Side-chain edits in a minibinder against a Bacteroides sigma-70 factor

The target, an RNA polymerase sigma-70 factor from Bacteroides or a domain of it, has the sequence: MEIDNQILIQLYDKIRQDDSKAFESLYHLMYKRLYSVANMILEYRELNEEVLEEVFTSLWVNRHKSVVENVFTYLYVLTKNKAIDTKRKEDRWAYLTLEDVHDDLLCTSATPEAAIVSKEELHIIHSIIKGLPEKRRNVLMLTKYHGLKIKEVADILGISVKTVDNHLAAAIRDIQEALKEKGIDKTSQMRIMGWLL

The starting design, a helical minibinder of 76 residues, has the sequence: MSELTKEIKELFDVLYRLFFNGMGELKRAIDAAESDEEILEVLAEAYLQALEKGNYKEARRIFRFRRMVIKLKAEQ

Here is the predicted structure of the unmutated complex.
């Protein structure tokens, strides 16, 4: 079903005038279409949702900087570009092993957001991950370091998607608890956990 | 309070209705903050609380917003 470009122009003009209700309306109007664009590249619900959140956050933050002639095309391009950037970041992590994670400058210097975890912090998380129960460690490694989707991990391990989700949540909790037990400062805990999620 | 602090509060208010609904305690704490540094502390505490409760989707959203605040502060 085709979206009326005149409605999009009207909503965008209101957004440029700080109308947050117009912002919400535009989000709901465009959600399914932009989600499909992100999904063609990422094929993962949570990453698709993150791309849309970042796209709309950027739209709001930059609403006064320049006038966009075609709002639909602008959002499509921004969504596609952000999904490609997200995919590239996830693919780079997919080829790392625990032994290779020590070089955080290579991983962090490629993007501005990636510069939040130090080599010392990666060493700490590497040590903790080695101590995880095998099933939790395997799920974590396959999802976060090898970039496999939850369904792919379930297929490889011969378990349900639900069980993969449970193991991943448990692995994350084990890491969080281990960081607290090691006395890692609050700032470093936040960086490490943000990097894992 | 600074113009940056007002901008951050406005941004969170707009995003709250779409992405942070259900985090009313965080919204009130951000509204009460008097500086961008205080907002960063409020976000840090909310992030850690979400992690402790196992609310990992919420924790990730809070973390990403906190990074946005840091980025906006650096561009000042």
């Amino acid at each position: 079903m085709e979206i009326d470009n005149q409605i999009l122009i009207q909503l965008y003009d209101k957004i440029r005038q700080d109308d947050s209700k117009a912002f919400e309306s535009l989000y709901h109007l465009m959600y399914k279409r932009l989600y499909s664009v992100a999904n063609m590249i990422l094929e993962y619900r949570e990453l698709n949702e993150e791309v849309l959140e970042e796209v709309f956050t950027s739209l709001w933050v930059n609403r006064h900087k320049s006038v966009v002639e075609n709002v639909f095309t602008y959002l499509y391009v921004l969504t596609k570009n952000k999904a490609i950037d997200t995919k590239r970041k996830e693919d780079r992590w997919a080829y790392l092993t625990l032994e290779d994670v020590h070089d955080d400058l290579l991983c962090t210097s490629a993007t501005p957001e990636a510069a939040i975890v130090s080599k010392e912090e990666l060493h700490i998380i590497h040590s903790i991950i080695k101590g995880l129960p095998e099933k939790r460690r395997n799920v974590l490694m396959l999802t976060k370091y090898h970039g496999l989707k939850i369904k792919e991990v379930a297929d490889i391990l011969g378990i349900s998607v639900k069980t993969v989700d449970n193991h991943l949540a448990a692995a994350i909790r084990d890491i969080q608890e281990a960081l607290k037990e090691k006395g890692i400062d609050k700032t470093s805990q936040m960086r490490i956990m943000g990097w894992l999620l | 309070m600074s113009e940056l602090t007002k901008e951050i509060k406005e941004l969170f208010d707009v995003l709250y209705r779409l992405f942070f609904n259900g985090m009313g305690e965080l919204k009130r704490a951000i509204d009460a903050a008097e500086s961008d540094e205080e907002i960063l502390e409020v976000l840090a505490e909310a992030y850690l609380q979400a992690l402790e409760k196992g609310n990992y989707k919420e924790a990730r959203r809070i973390f990403r917003f906190r990074r946005m605040v840091i980025k906006l502060k650096a561009e000042q």

The site lies on a helical region of the target, where the nonpolar and aromatic F23, Y27, W60 and V61 sit near the acidic E24, E49, E50, E53 and E54. In the starting design, binder helix 1 covers the nonpolar residues and helix 4 presents basic side chains to the acids. Helices 3 and 4 also reach the target's C-terminal region, from A169 to L197. All structures and binding effects described here are computed, and however plausible, none has been measured.

The first candidate carries E10H, in helix 1, where the glutamate makes no lasting contact with the target. The substitution is predicted to be about neutral with respect to affinity. H10 rests against the target's W60, but this extra ring contact apparently adds little, and the edit is not kept.

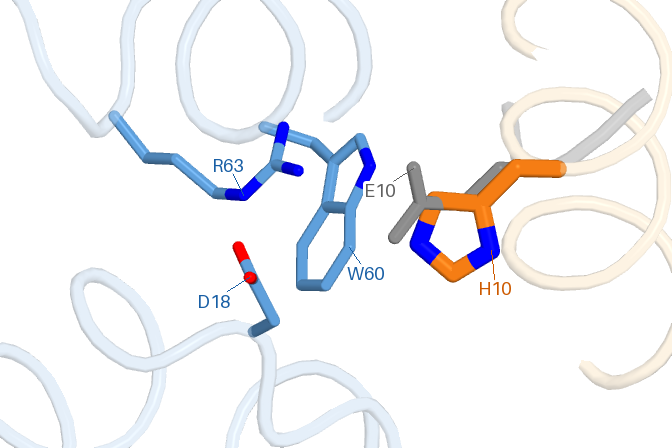
E10H beside target residues D18, W60 and R63, with the old side chain in gray, the new one in orange and the target's residues in blue. Throughout, dashed lines are the polar contacts of just the one model drawn; the text goes by what most predictions agree on, which may be fewer bonds.

R60D reverses a charge in helix 4. The arginine forms a salt bridge with the target's E50, lies against L197 and hydrogen-bonds to its backbone. Predicted binding after R60D is weaker. The aspartate loses these interactions and puts a negative charge near E50, so attraction probably gives way to repulsion. R60 stays.

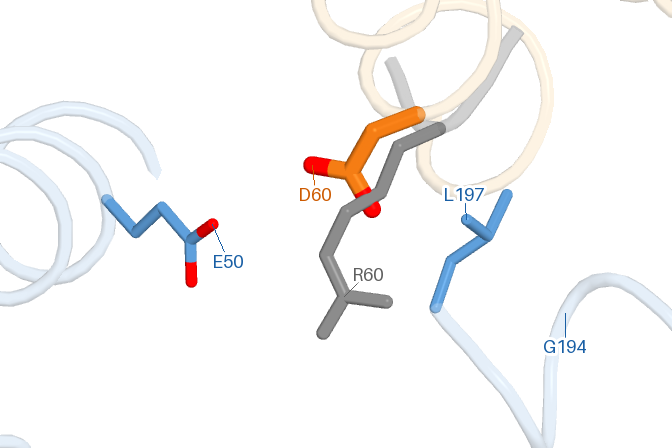
R60D with target residues E50, G194 and L197.

The next candidate is E45M+R66M+R67Q. In helix 3, E45 pairs with the target's K186; in helix 4, R66 touches M190 and R67 lies near the like charge of K89. The computed change in binding is negligible. M66 still touches M190, while M45 and Q67 have no stable partner. The lost salt bridge and the relieved repulsion may cancel, or both may be minor. None of these edits is retained.

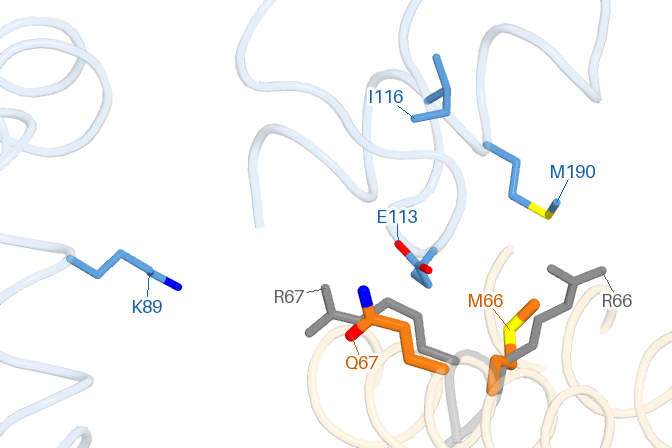
R67Q and R66M with target residues K89, E113, I116 and M190.

R67H alters only the arginine near the target's K89. With this edit, the modelled complex remains about as stable as before. H67 makes no persistent contact, which suggests that the neighbouring positive charges cost little. The starting design remains the best design so far.

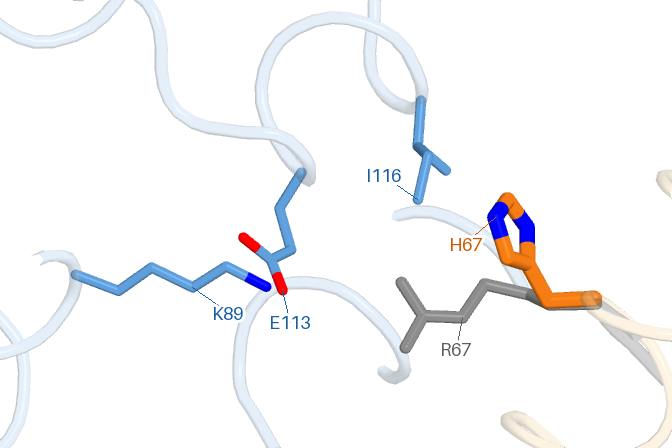
R67H with target residues K89, E113 and I116.

L11Q+E52A+R60V spans three helices. L11 sits against the target's V61, E52 forms a salt bridge with K180, and R60 engages E50 and L197. These substitutions are predicted to reduce affinity greatly. No reliable bound arrangement emerges, so the new contacts cannot be described. Losing a hydrophobic contact along with charge pairing is a plausible cause, but no edit can be singled out, and all are discarded.

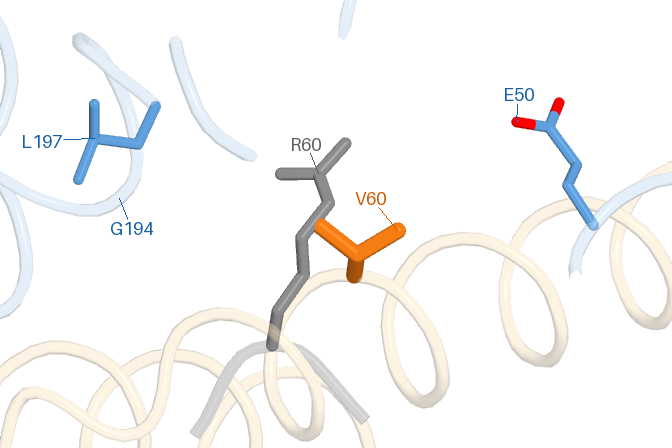
R60V with target residues E50, G194 and L197.

In E10M+L15F+E52Q, the edited residues are the unengaged E10, the L15 that lies against the target's F23 and T57, and the E52 that pairs with K180. Binding after these edits is expected to be weaker. The placement of the binder is again uncertain. A phenylalanine may be too bulky at position 15, and glutamine cannot form a salt bridge, but neither explanation is tested alone. The candidate is set aside.

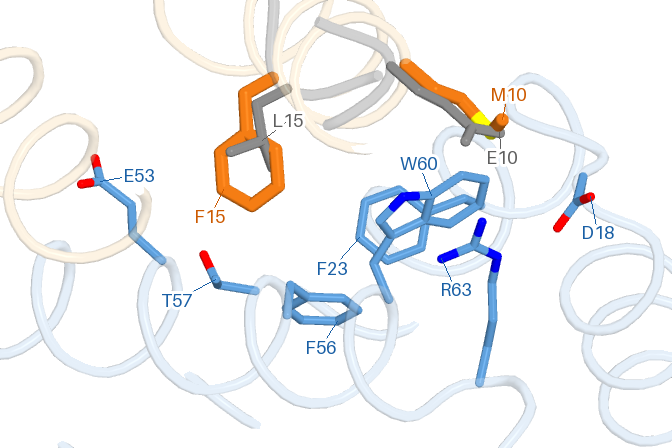
L15F and E10M with target residues D18, F23, E53, F56, T57, W60 and R63.

L51I+F63N concerns the surface facing the target's C-terminal region, where L51 of helix 3 touches Q176 and M193, and F63 of helix 4 touches G194. The predicted change in binding is an increase. I51 keeps both partners and adds L197, whereas N63 only grazes G194. Elsewhere, binder E45 and L48 lose the target's K186, and Y47 loses M193. Isoleucine may fit this nonpolar surface better, or the large ring may have been a hindrance. Both edits are carried forward, with their contributions unresolved.

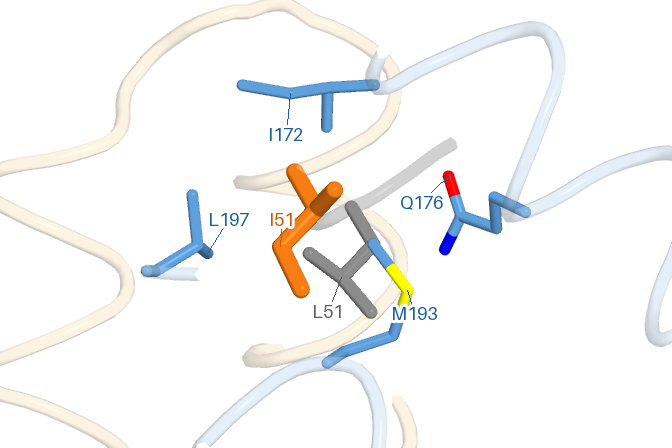
L51I with target residues I172, Q176, M193 and L197.

A44M+L48V lies in helix 3, where A44 touches the target's M190 and L48 now makes a backbone hydrogen bond to Q176. Owing to these edits, the modelled complex weakens. V48 meets K186 and M190, but M44 finds no stable partner. Other contacts rearrange, and the salt bridge from binder K57 to the target's E49 is among those lost. The changes in side-chain size may disturb how the binder sits. Neither edit is kept.

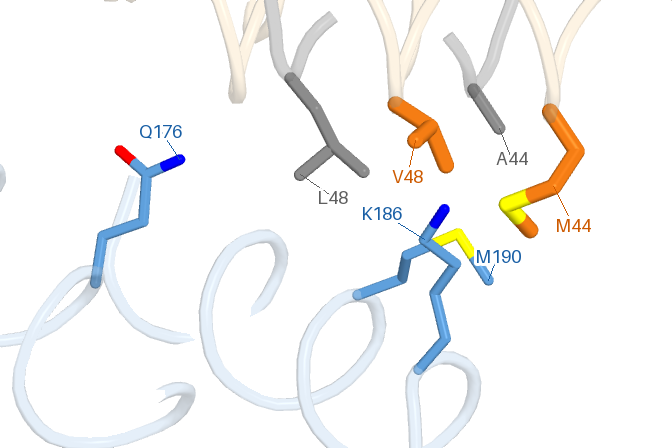
L48V and A44M with target residues Q176, K186 and M190.

L48D replaces the same leucine, with its backbone hydrogen bond to Q176, by a small acidic residue. The substitution is predicted to enhance affinity. D48 itself has no lasting target contact, but the binder shifts and its M68 comes to rest on the target's V61. The effect may arise from this repositioning, although the contacts do not really explain it. L48D joins L51I+F63N in the best design so far.

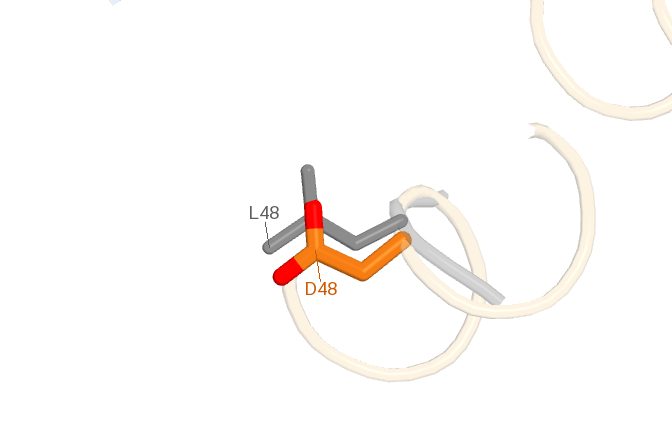
L48D with the old binder laid onto the new pose, where no target residue is close enough to be drawn.

R66Y+L72M edits helix 4, where R66 by now has no stable partner and L72 only brushes the target's V61. Computed binding afterwards is about the same. Y66 hydrogen-bonds to T187 and lies against T187 and M190, while M72 is unengaged. The binder moves, gaining helix 3 contacts with the C-terminal region but losing the contact of its M68 with V61. These changes may offset one another, and the edits are dropped.

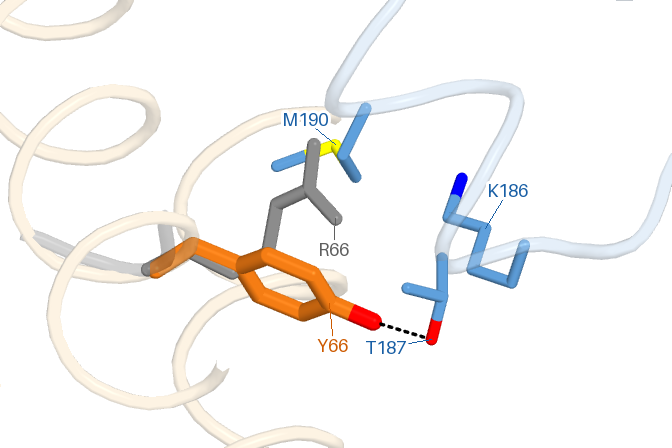
R66Y with target residues K186, T187 and M190, the old binder laid onto the new pose.

F19V shrinks a helix 1 residue whose ring lies against the target's Y27 and E53. The predicted change in binding is a large decrease. V19 reaches E53 but no longer Y27, and the binder shifts, with V14, L15 and R17 losing their packing against the target's S20, T57 and E24, respectively. Because this is a single edit, the loss can be assigned to position 19, where the broad nonpolar ring probably fills space that valine cannot. F19 stays.

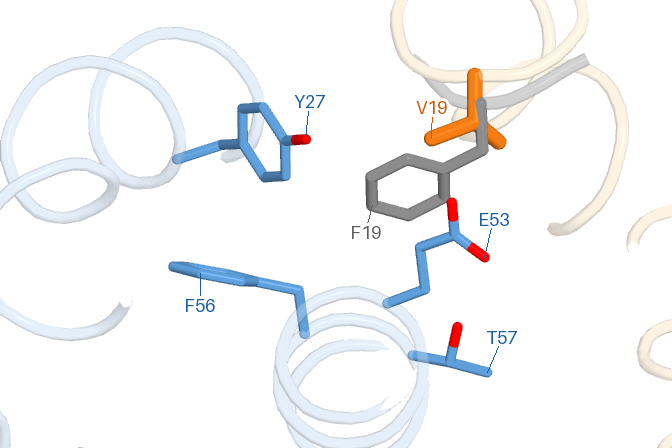
F19V with target residues Y27, E53, F56 and T57.

L18E+F19Y alters that phenylalanine together with L18, which rests on the target's F23, E24 and Y27. Owing to these edits, the complex is predicted to weaken greatly. The model offers no dependable placement of the binder. A glutamate would bring charge onto an aromatic surface beside the acidic E24, and the tyrosine hydroxyl may also be hard to accommodate. The two effects cannot be separated, and both edits are rejected.

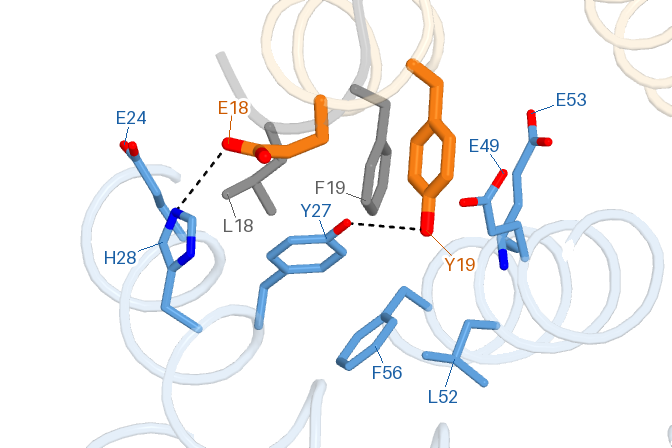
F19Y and L18E with target residues E24, Y27, H28, E49, L52, E53 and F56.

E10T+V14L+F20Y covers helix 1 and the following loop. V14 touches the target's S20, F23 and W60, while E10 and F20 have no regular partners. The substitutions are predicted to enhance affinity. T10 meets W60, L14 keeps the partners of the valine, and Y20 lies against E53. In addition, binder E7 pairs with the target's R63, F19 gains L52, and L11 trades V61 for T57. The larger leucine may fill the space by F23 and W60 more fully. Touching W60 from position 10 brought no clear gain with E10H, but the credit here cannot be divided. All three edits are carried forward.

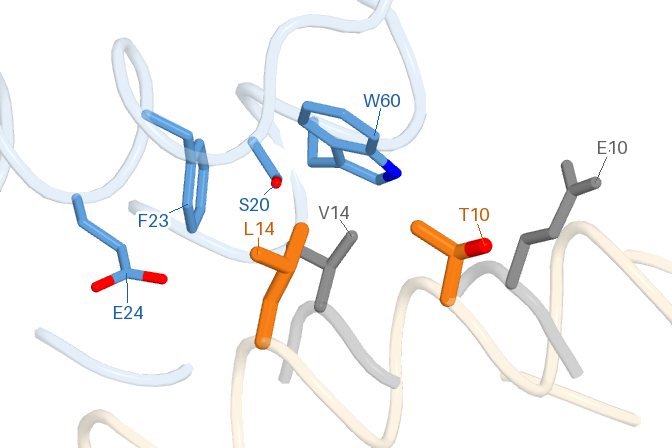
V14L and E10T with target residues S20, F23, E24 and W60.

E7D+L11A+E75D shortens three side chains. E7 and E75 form salt bridges with the target's R63 and K65, respectively, and L11 lies against T57 and W60. Predicted binding after these edits is much weaker. Both aspartates preserve their bridges, and D75 also touches H126, but A11 leaves T57 and scarcely reaches W60. Lost hydrophobic packing at position 11 is therefore the likeliest cause, though it is not isolated. The candidate is discarded.

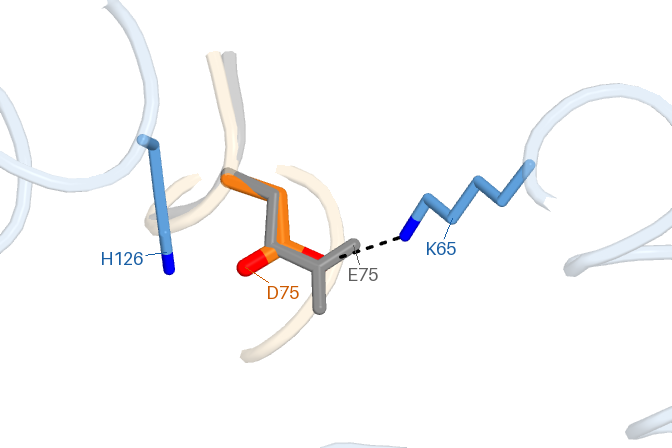
E75D with target residues K65 and H126, the old binder laid onto the new pose.

L14M+R64K+M68F edits helices 1 and 4. L14 touches the target's S20, F23 and W60; R64 lies against E50 and E54 and forms salt bridges with E50 and E53; M68 touches T57. The computed change in binding is a large decrease. M14 retains its partners, F68 adds V61, and K64 pairs with E50 and E54 but not E53. The binder shifts, and the bridges from its R61 to E53 and its E75 to K65 break. Lysine may span the acids less well than arginine, or the bulky ring may displace helix 4. None of the edits is kept.

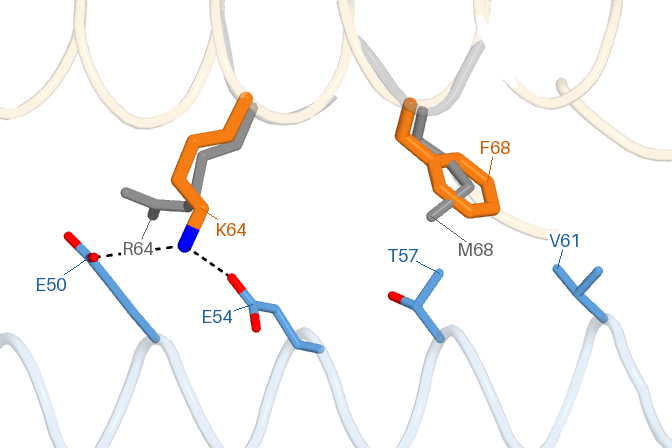
R64K and M68F with target residues E50, E54, T57 and V61, the old binder laid onto the new pose.

R67Q is now made alone, at a position where the arginine has no lasting target contact. The modelled complex holds about as well as before. Q67 is equally unengaged, consistent with the tolerance seen earlier at this position, and the edit is not adopted.

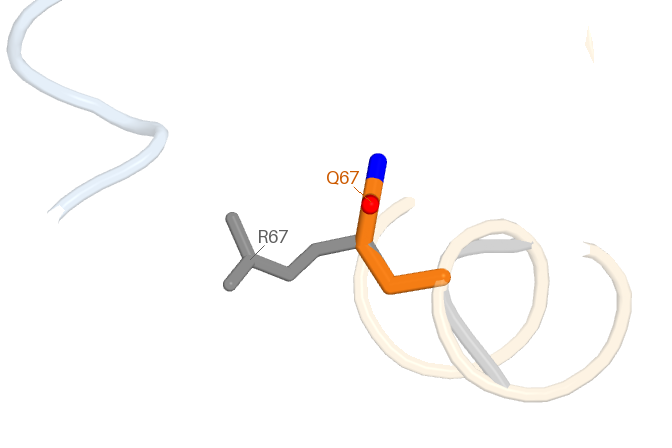
R67Q with the old binder laid onto the new pose, where no target residue is near enough to be drawn.

The best design overall carries E10T+V14L+F20Y+L48D+L51I+F63N. It is predicted to bind far better than the starting design, and its interface is modelled with confidence. Its sequence is: MSELTKEIKTLFDLLYRLFYNGMGELKRAIDAAESDEEILEVLAEAYDQAIEKGNYKEARRINRFRRMVIKLKAEQ

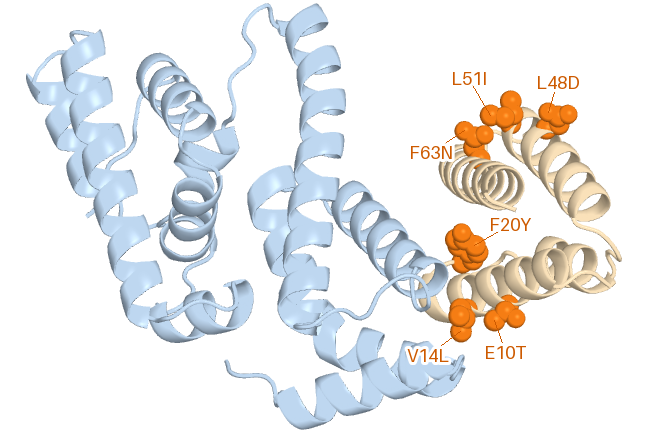
The whole final complex, with the target in pale blue, the binder in pale orange and the side chains that differ from the start as orange spheres.

The predictions favor a binder that covers the target's F23, Y27, T57 and W60 with substantial nonpolar side chains from helix 1. The clearest case is phenylalanine at binder position 19, while support for leucine at 11, 14 and 18 comes from combined edits. Threonine at 10 and tyrosine at 20 border this patch, and M68 adds packing on T57. Against the target's E50, E53 and E54, the predictions favor arginines at binder positions 60, 61 and 64, although only position 60 is tested alone. Further salt bridges join binder E7, R17 and E75 to the target's R63, E24 and K65, respectively.

The changes to avoid, on these predictions, are smaller side chains at positions 11 and 19, an acid facing E50 and, less certainly, polar residues in the hydrophobic patch or lysine at 64 combined with a bulky ring at 68. Position 67 tolerates the replacements tried. Although the edits at 48, 51 and 63 accompany predicted gains, none of these residues has a steady target contact in the final model, and the starting contacts with the C-terminal region are gone. The favored interface rests on helix 1 packing, flanked by the charge pairs of helix 4.